The target was an MPN domain-containing protein from bacteria: MILNNEQINYIINHAKKEYPKEVCGIIAGIVDNVKKIYRMKNVSEKPEICYFMDAKEQFKIFKKIRKQSFELLGIYHSHTNSKAYPSLRDVEMAYYDNVVYLIVSLENFNNPKIKAYKILNKKIKEQNIEKG

The starting antibody Fv, numbered sequentially along each chain, was: VH: EVKLHQSGAELVNPGASVKISCKAPGYTNTYSYTEWVKQRPGHGLEWIGEILPRFGDTNYNEKFKDKATFTADTSSNTAYMQLSSLTSDDSAVYYCAKGPLFYWGQGTTVTVSS VL: DIELTQSPSSMYASLGERVTITCKASQDVSNKLNWFQQKPGKSPKTLIYHASNLMDGVPSRFSGSGSGQDYSLIISSLEFEDMGIYYCLQLSADPVTFGGGTKLELK

Computed backbone of the complex, before any changes:
Amino acid sequence: MILNNEQINYIINHAKKEYPKEVCGIIAGIVDNVKKIYRMKNVSEKPEICYFMDAKEQFKIFKKIRKQSFELLGIYHSHTNSKAYPSLRDVEMAYYDNVVYLIVSLENFNNPKIKAYKILNKKIKEQNIEKG
Amino acid sequence: EVKLHQSGAELVNPGASVKISCKAPGYTNTYSYTEWVKQRPGHGLEWIGEILPRFGDTNYNEKFKDKATFTADTSSNTAYMQLSSLTSDDSAVYYCAKGPLFYWGQGTTVTVSS
Amino acid sequence: DIELTQSPSSMYASLGERVTITCKASQDVSNKLNWFQQKPGKSPKTLIYHASNLMDGVPSRFSGSGSGQDYSLIISSLEFEDMGIYYCLQLSADPVTFGGGTKLELK
């Protein structure tokens, strides 16, 4: 997954702005080049410890992605008090096959960590974040 | 590498129906549209329409709305196109594609006997 | 529907030659125009997306340019493997439409 500094900062700033609530969003682009990042509302009943995206809002974004000739590349969310690694719940709730899960950790609020993973058949494999 | 695999060639009688499958085991994103395209020699390429498998959302080219029906089985990562009331004009190669027409299947030849 | 007119419909070119293929849209497609190559008996291969962006694994001798209604595919130095038919397509409006193709043959 290729992200520039502006795109990385856009995700981190979203996470910091909503702290101590988890944030989430949709990452779109072409092949592995990120072109658009959509901040999404976390509508979870327990937003400090998990995230949930409304199905109607997801559908609207997927239509926008199609109209831009882009593809879904990834989903991001933040952890407010744990490291940038998929939790057991993240693995169980990984509905998006063949996409990259990007996790921002604000465990150290002033030193955010960002990491990418694929989750397939409940198996976690770290992915590279390349600077574009 | 993304690999889309389509069902095999069909030889069918006029008036029959055919169902073409498209499997994407290396590209399993159910939140991506599956596109369908018809190609005939001398008539170029024609977009038939698309389906978003996760939500069942379909968009048909008006020319094909009474000819083609899209379905999908997300558990098997398979999209389907059914062609009905076949005529000789339906004899063509049919492609599925994903990633807004970036990744194409190998094509399925349909031949309607006269 | 948006009509795409490709020129030329066919051409002969020599190895090492610069080749230019054009695609004119009947209305503004806002750079939502892709180019693909198709060889006989094979499926399409996408070369260029959004008018000017090269797909991964496509040789750098391919480039795209244009805006609005007028787009071009350029092969800077023709190679033997570049023979085939080249198409443009637009994703600006439904239905998706295709150019008529340009058949590129070795002189």

All structures and binding changes described here were predicted by computation, and none was checked by measurement.

## Variant 1: light Tyr49

The first mutation changed light tyrosine 49 to methionine. This framework tyrosine lay against Ile30, on a strand of the target.

What the mutation did, in the prediction, was boost binding greatly, and the variant became the template. Met49 still touched Ile30, but contacts shifted around it. Heavy Phe102 moved from target Ile30 to Glu71, heavy Phe55 reached target Ala55, and light Lys32 reached target Ser69. A flexible hydrophobic side chain may have let the surfaces settle together better than a rigid ring did.

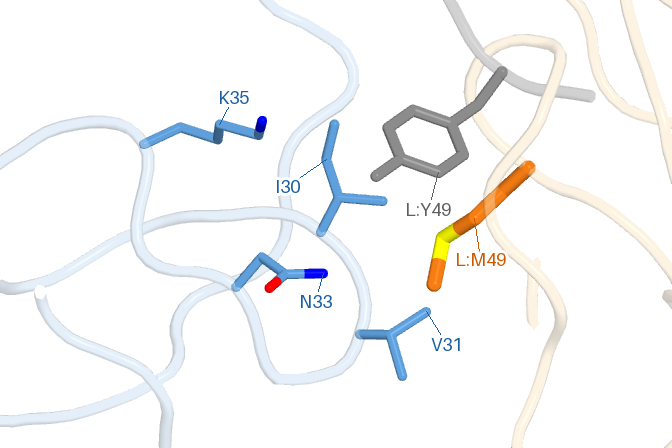
Light tyrosine 49 to methionine near target Ile30 and Val31, with the old side chain gray, the new one orange and target residues blue. Dashes in these pictures mark polar contacts in a single prediction; some don't hold up in repeat predictions, and the text doesn't count them.

## Variant 2: heavy Pro100

In CDR-H3, heavy proline 100 was changed to leucine. The proline rested on Ser69, in a target loop.

When leucine was introduced, the modelled complex was much weaker, so the template kept proline. Leu100 touched target Ser69 and Phe70, but heavy Phe102 lost target Glu71 and light Met49 lost target Ile30. Proline restricts the backbone, and it probably held CDR-H3 in a shape that suited its neighbors.

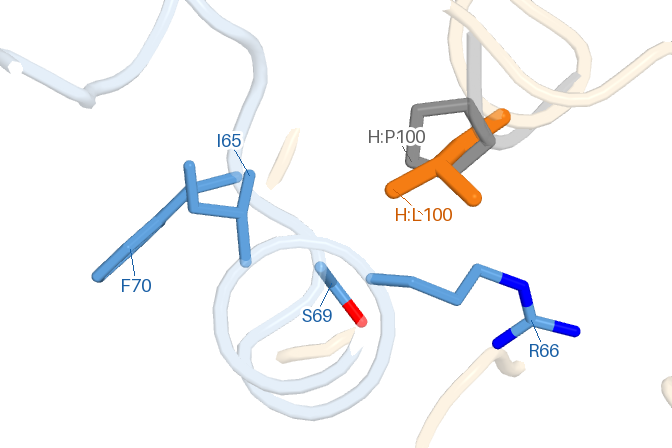
Heavy proline 100 to leucine, with target Arg66, Ser69 and Phe70.

## Variant 3: heavy Phe102

Further along CDR-H3, heavy phenylalanine 102 was changed to leucine. Its ring lay against target Glu71.

According to the structural model, the mutation increased binding, and it was carried forward. Leu102 kept the Glu71 contact, and heavy Tyr103 joined it there. Hydrogen bonds also appeared from heavy Tyr31 to target Tyr96 and from heavy Arg54 to target Gln58. The smaller side chain may have made room for a closer fit.

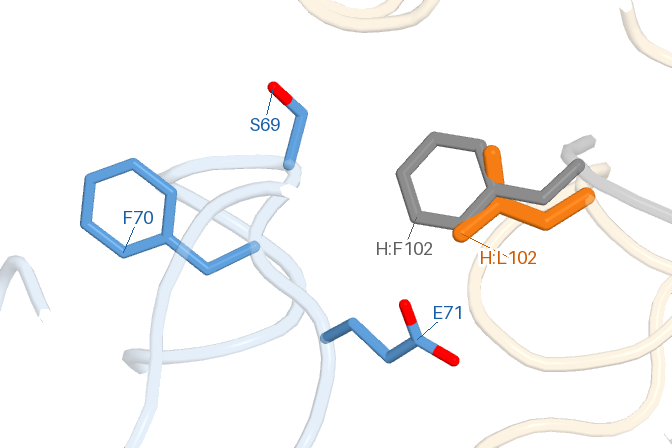
Heavy phenylalanine 102 to leucine, with target Ser69, Phe70 and Glu71.

## Variant 4: heavy Gly99

Heavy glycine 99, also in CDR-H3, was changed to arginine. The glycine had no lasting contact with the target.

The predicted effect was to boost binding, and this variant became the template. Arg99 lay along target Arg66 and hydrogen-bonded to its backbone and to target Ser69, while heavy Tyr27 reached target Asp97. There were costs: two positive charges came close, heavy Glu35 lost its salt bridge to Arg66, and light Lys32 and Leu91 no longer leaned on Ser69. The new packing and hydrogen bonds apparently outweighed them.

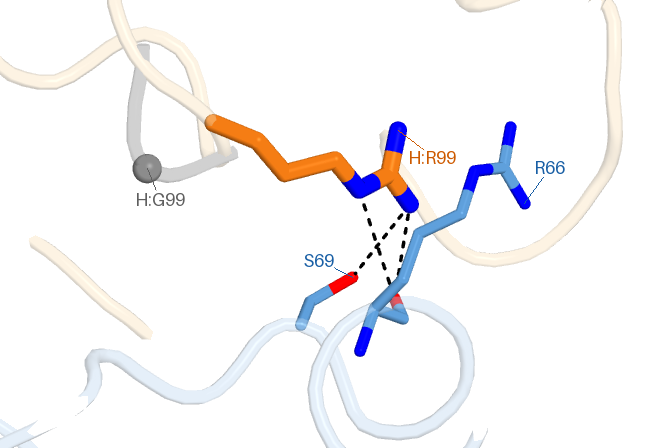
Heavy glycine 99 to arginine, with target Arg66 and Ser69.

## Variant 5: heavy Asp57

In CDR-H2, heavy aspartate 57 was changed to tryptophan. The aspartate touched Phe59, on a target helix.

With tryptophan in place, the computed complex was weaker, and the template stayed as it was. Trp57 touched both Phe59 and Arg66 of the target, and CDR-H1 gained contacts too, so the contacts did not explain the decline. Possibly the negative charge had been useful near the helix's Lys63 and Arg66.

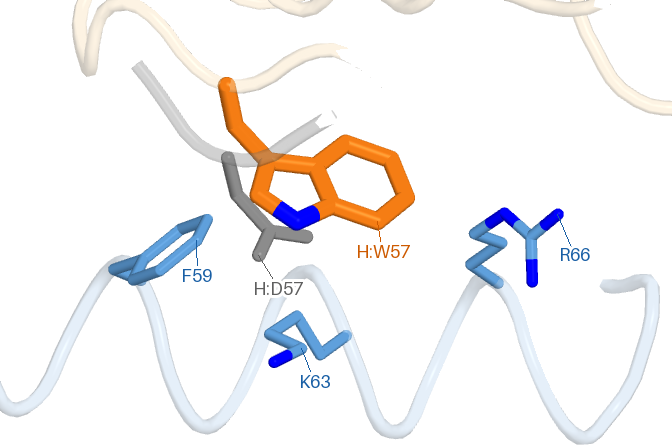
Heavy aspartate 57 to tryptophan, with target Phe59, Lys63 and Arg66.

## Variant 6: light Met49

Light methionine 49 was changed back to tyrosine. In the current template, the methionine touched target Ile30 and Phe70.

The model indicated that this decreased binding, so methionine was retained. Tyr49 touched Ile30 and Val31 but not Phe70. Heavy Leu102 shifted from target Glu71 to Ile30, and hydrogen bonds were lost from heavy Tyr103 to Glu71 and from light His50 to the backbone of target Gln68. This mirrored the first variant, suggesting that position 49 influenced how CDR-H3 sat on the target.

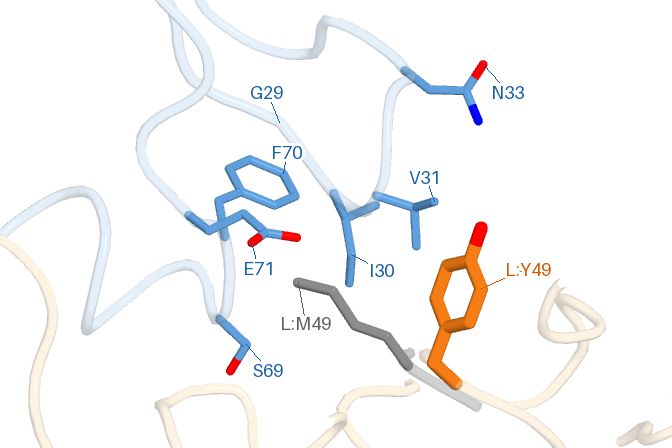
Light methionine 49 to tyrosine, with target Ile30, Val31 and Phe70.

## Variant 7: heavy Pro100

Heavy proline 100 to leucine was tried again, now with Arg99 and Leu102 around it. The proline still rested on target Ser69.

What this did, by the prediction, was reduce binding sharply, and it was not kept. Leu100 touched target Arg66, Ser69 and Phe70, while heavy Arg99 left Arg66 for a salt bridge with target Glu71. In both backgrounds, leucine touched more of the target yet disturbed its neighbors, which supported a structural role for proline.

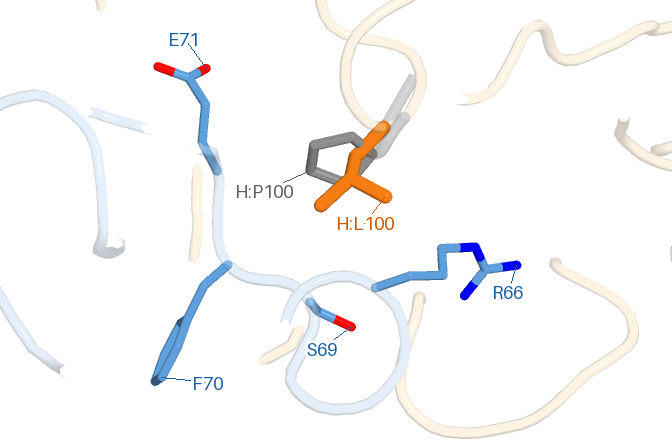
Heavy proline 100 to leucine, with target Arg66, Ser69, Phe70 and Glu71.

## Variant 8: light Asp94

In CDR-L3, light aspartate 94 was changed to tryptophan. The aspartate formed a salt bridge with target Arg66.

When tryptophan was introduced, the predicted complex was far weaker, so aspartate stayed. Trp94 lay against Arg66, but the salt bridge was gone. An aromatic ring can stack on arginine without neutralizing it, and with heavy Arg99 also nearby, the negative charge was probably hard to spare.

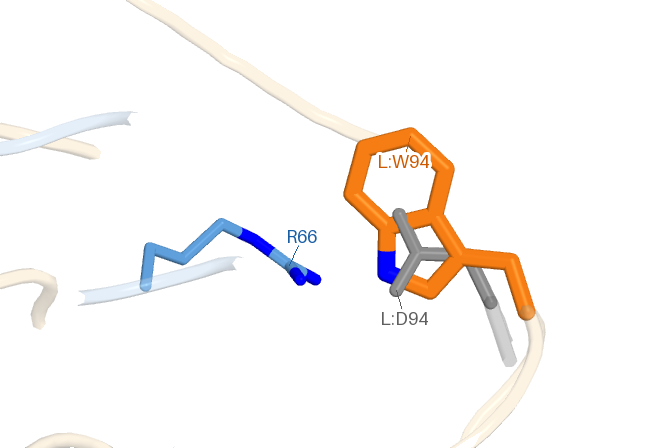
Light aspartate 94 to tryptophan, with target Arg66.

## Variant 9: heavy Leu52

Heavy leucine 52, in CDR-H2, was changed to phenylalanine. The leucine sat against target Phe59 and Phe62.

According to the model, binding was essentially unaffected, and the template kept leucine. Phe52 touched the same rings, and heavy Tyr31 picked up target Val99. This hydrophobic patch seemed to accept an aliphatic or an aromatic partner about equally.

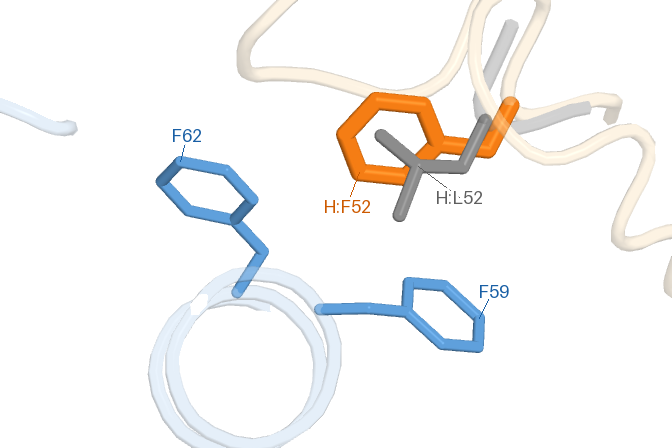
Heavy leucine 52 to phenylalanine, with target Phe59 and Phe62.

## Variant 10: heavy Arg54

In the same loop, heavy arginine 54 was changed to serine. The arginine only grazed target Ala55 and Gln58.

The mutation left predicted binding about as it was, and was not adopted. Ser54 made no persistent contact. The arginine's earlier hydrogen bond to Gln58 had already faded, so there was probably little to lose.

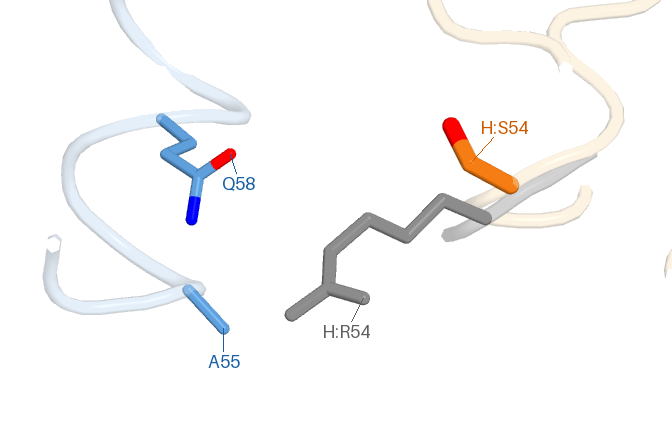
Heavy arginine 54 to serine, with target Ala55 and Gln58.

## Variant 11: heavy Gly26

In CDR-H1, heavy glycine 26 was changed to alanine. The glycine brushed target Asp97 and Leu120.

With alanine present, the modelled complex was hardly different, and glycine remained. Ala26 had no stable contact with the target, suggesting that the position was too peripheral for a methyl group to matter.

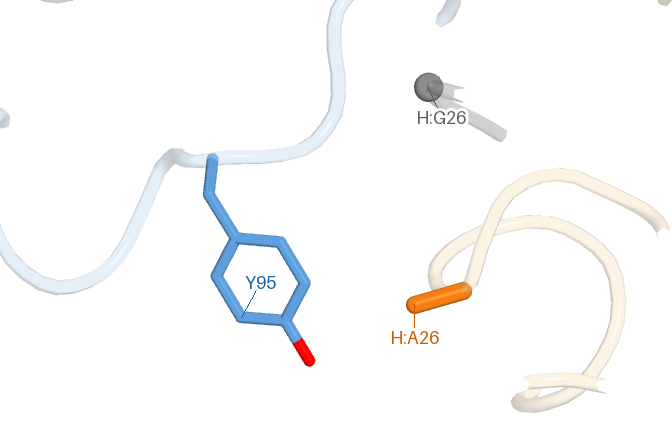
Heavy glycine 26 to alanine near target Tyr95, with the old binder laid onto the new pose.

## Variant 12: light Asp56

In CDR-L2, light aspartate 56 was changed to alanine. The aspartate sat near another negative charge, target Asp32.

The structural model showed binding largely unaffected, and the template was unchanged. Ala56 removed the like-charge pairing and lightly touched target Val31. Any repulsion had probably been mild, perhaps screened by water at the edge of the interface.

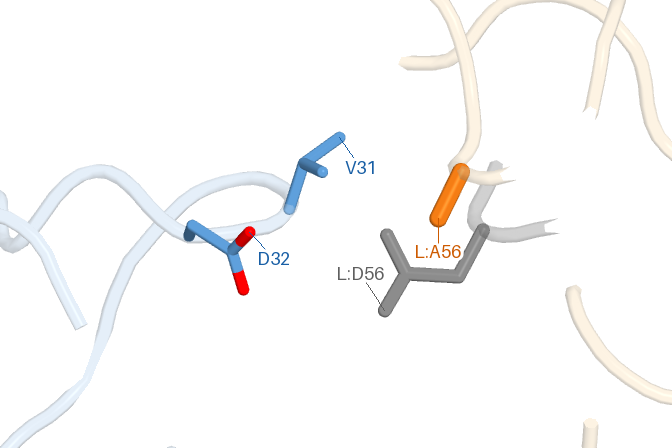
Light aspartate 56 to alanine, with target Val31 and Asp32.

## Variant 13: light Ser52

Light serine 52, also in CDR-L2, was changed to asparagine. The serine made no regular contact with the target.

What the mutation did was leave computed binding much as before, so serine was kept. Asn52 did not engage the target either, which likely explained the result.

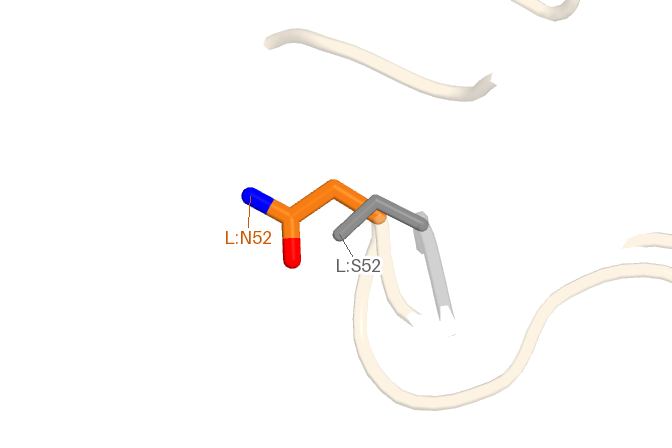
Light serine 52 to asparagine, with no target residue close enough to be drawn.

## Variant 14: heavy Tyr31

In CDR-H1, heavy tyrosine 31 was changed to lysine. The tyrosine nestled against target Phe62, Leu72 and Tyr96.

When lysine was introduced, the predicted complex was about as tight as before, and tyrosine stayed. Lys31 kept Tyr96 and reached target Val99, but lost Phe62 and Leu72. Its long aliphatic stem may have replaced some of the ring's packing, though the contacts did not fully explain the tolerance.

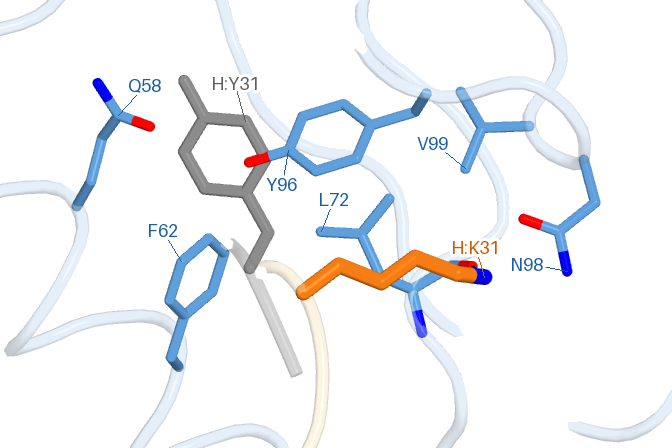
Heavy tyrosine 31 to lysine, with target Phe62, Leu72, Tyr96 and Val99.

## The final design and the target's preferences

The best design was variant 4, combining light tyrosine 49 to methionine, heavy phenylalanine 102 to leucine and heavy glycine 99 to arginine. It was predicted to bind far better than the starting antibody, with a confidently modelled interface.

Its sequence was: VH: EVKLHQSGAELVNPGASVKISCKAPGYTNTYSYTEWVKQRPGHGLEWIGEILPRFGDTNYNEKFKDKATFTADTSSNTAYMQLSSLTSDDSAVYYCAKRPLLYWGQGTTVTVSS VL: DIELTQSPSSMYASLGERVTITCKASQDVSNKLNWFQQKPGKSPKTLIMHASNLMDGVPSRFSGSGSGQDYSLIISSLEFEDMGIYYCLQLSADPVTFGGGTKLELK

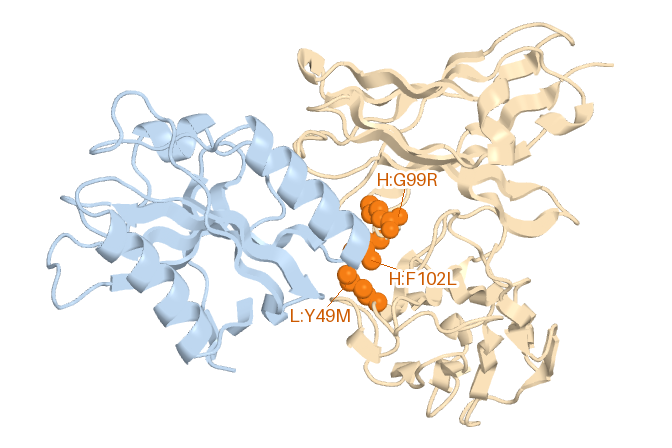
The final complex, with the target pale blue, the binder pale orange and the side chains that differ from the start shown as orange spheres.

The predictions favored a binder built around target Arg66 through Glu71. Arg66 was best served by an acid at light 94, alongside the untested salt bridge from heavy Glu50. Arginine at heavy 99 supplied hydrogen bonds to the Arg66 backbone and Ser69, with rigid proline preferred at heavy 100. Over target Ile30, Phe70 and Glu71, non-aromatic hydrophobic side chains fared better than the original rings: methionine at light 49 and leucine at heavy 102. Target Phe59 and Phe62 accepted either leucine or phenylalanine at heavy 52.

The substitutions tried at heavy 26, 31 and 54 and light 52 and 56 made little difference. What the predictions argued against was putting leucine at heavy 100, restoring tyrosine at light 49, or trading the aspartates at light 94 and heavy 57 for tryptophan, even where the bulkier residue touched more of the target.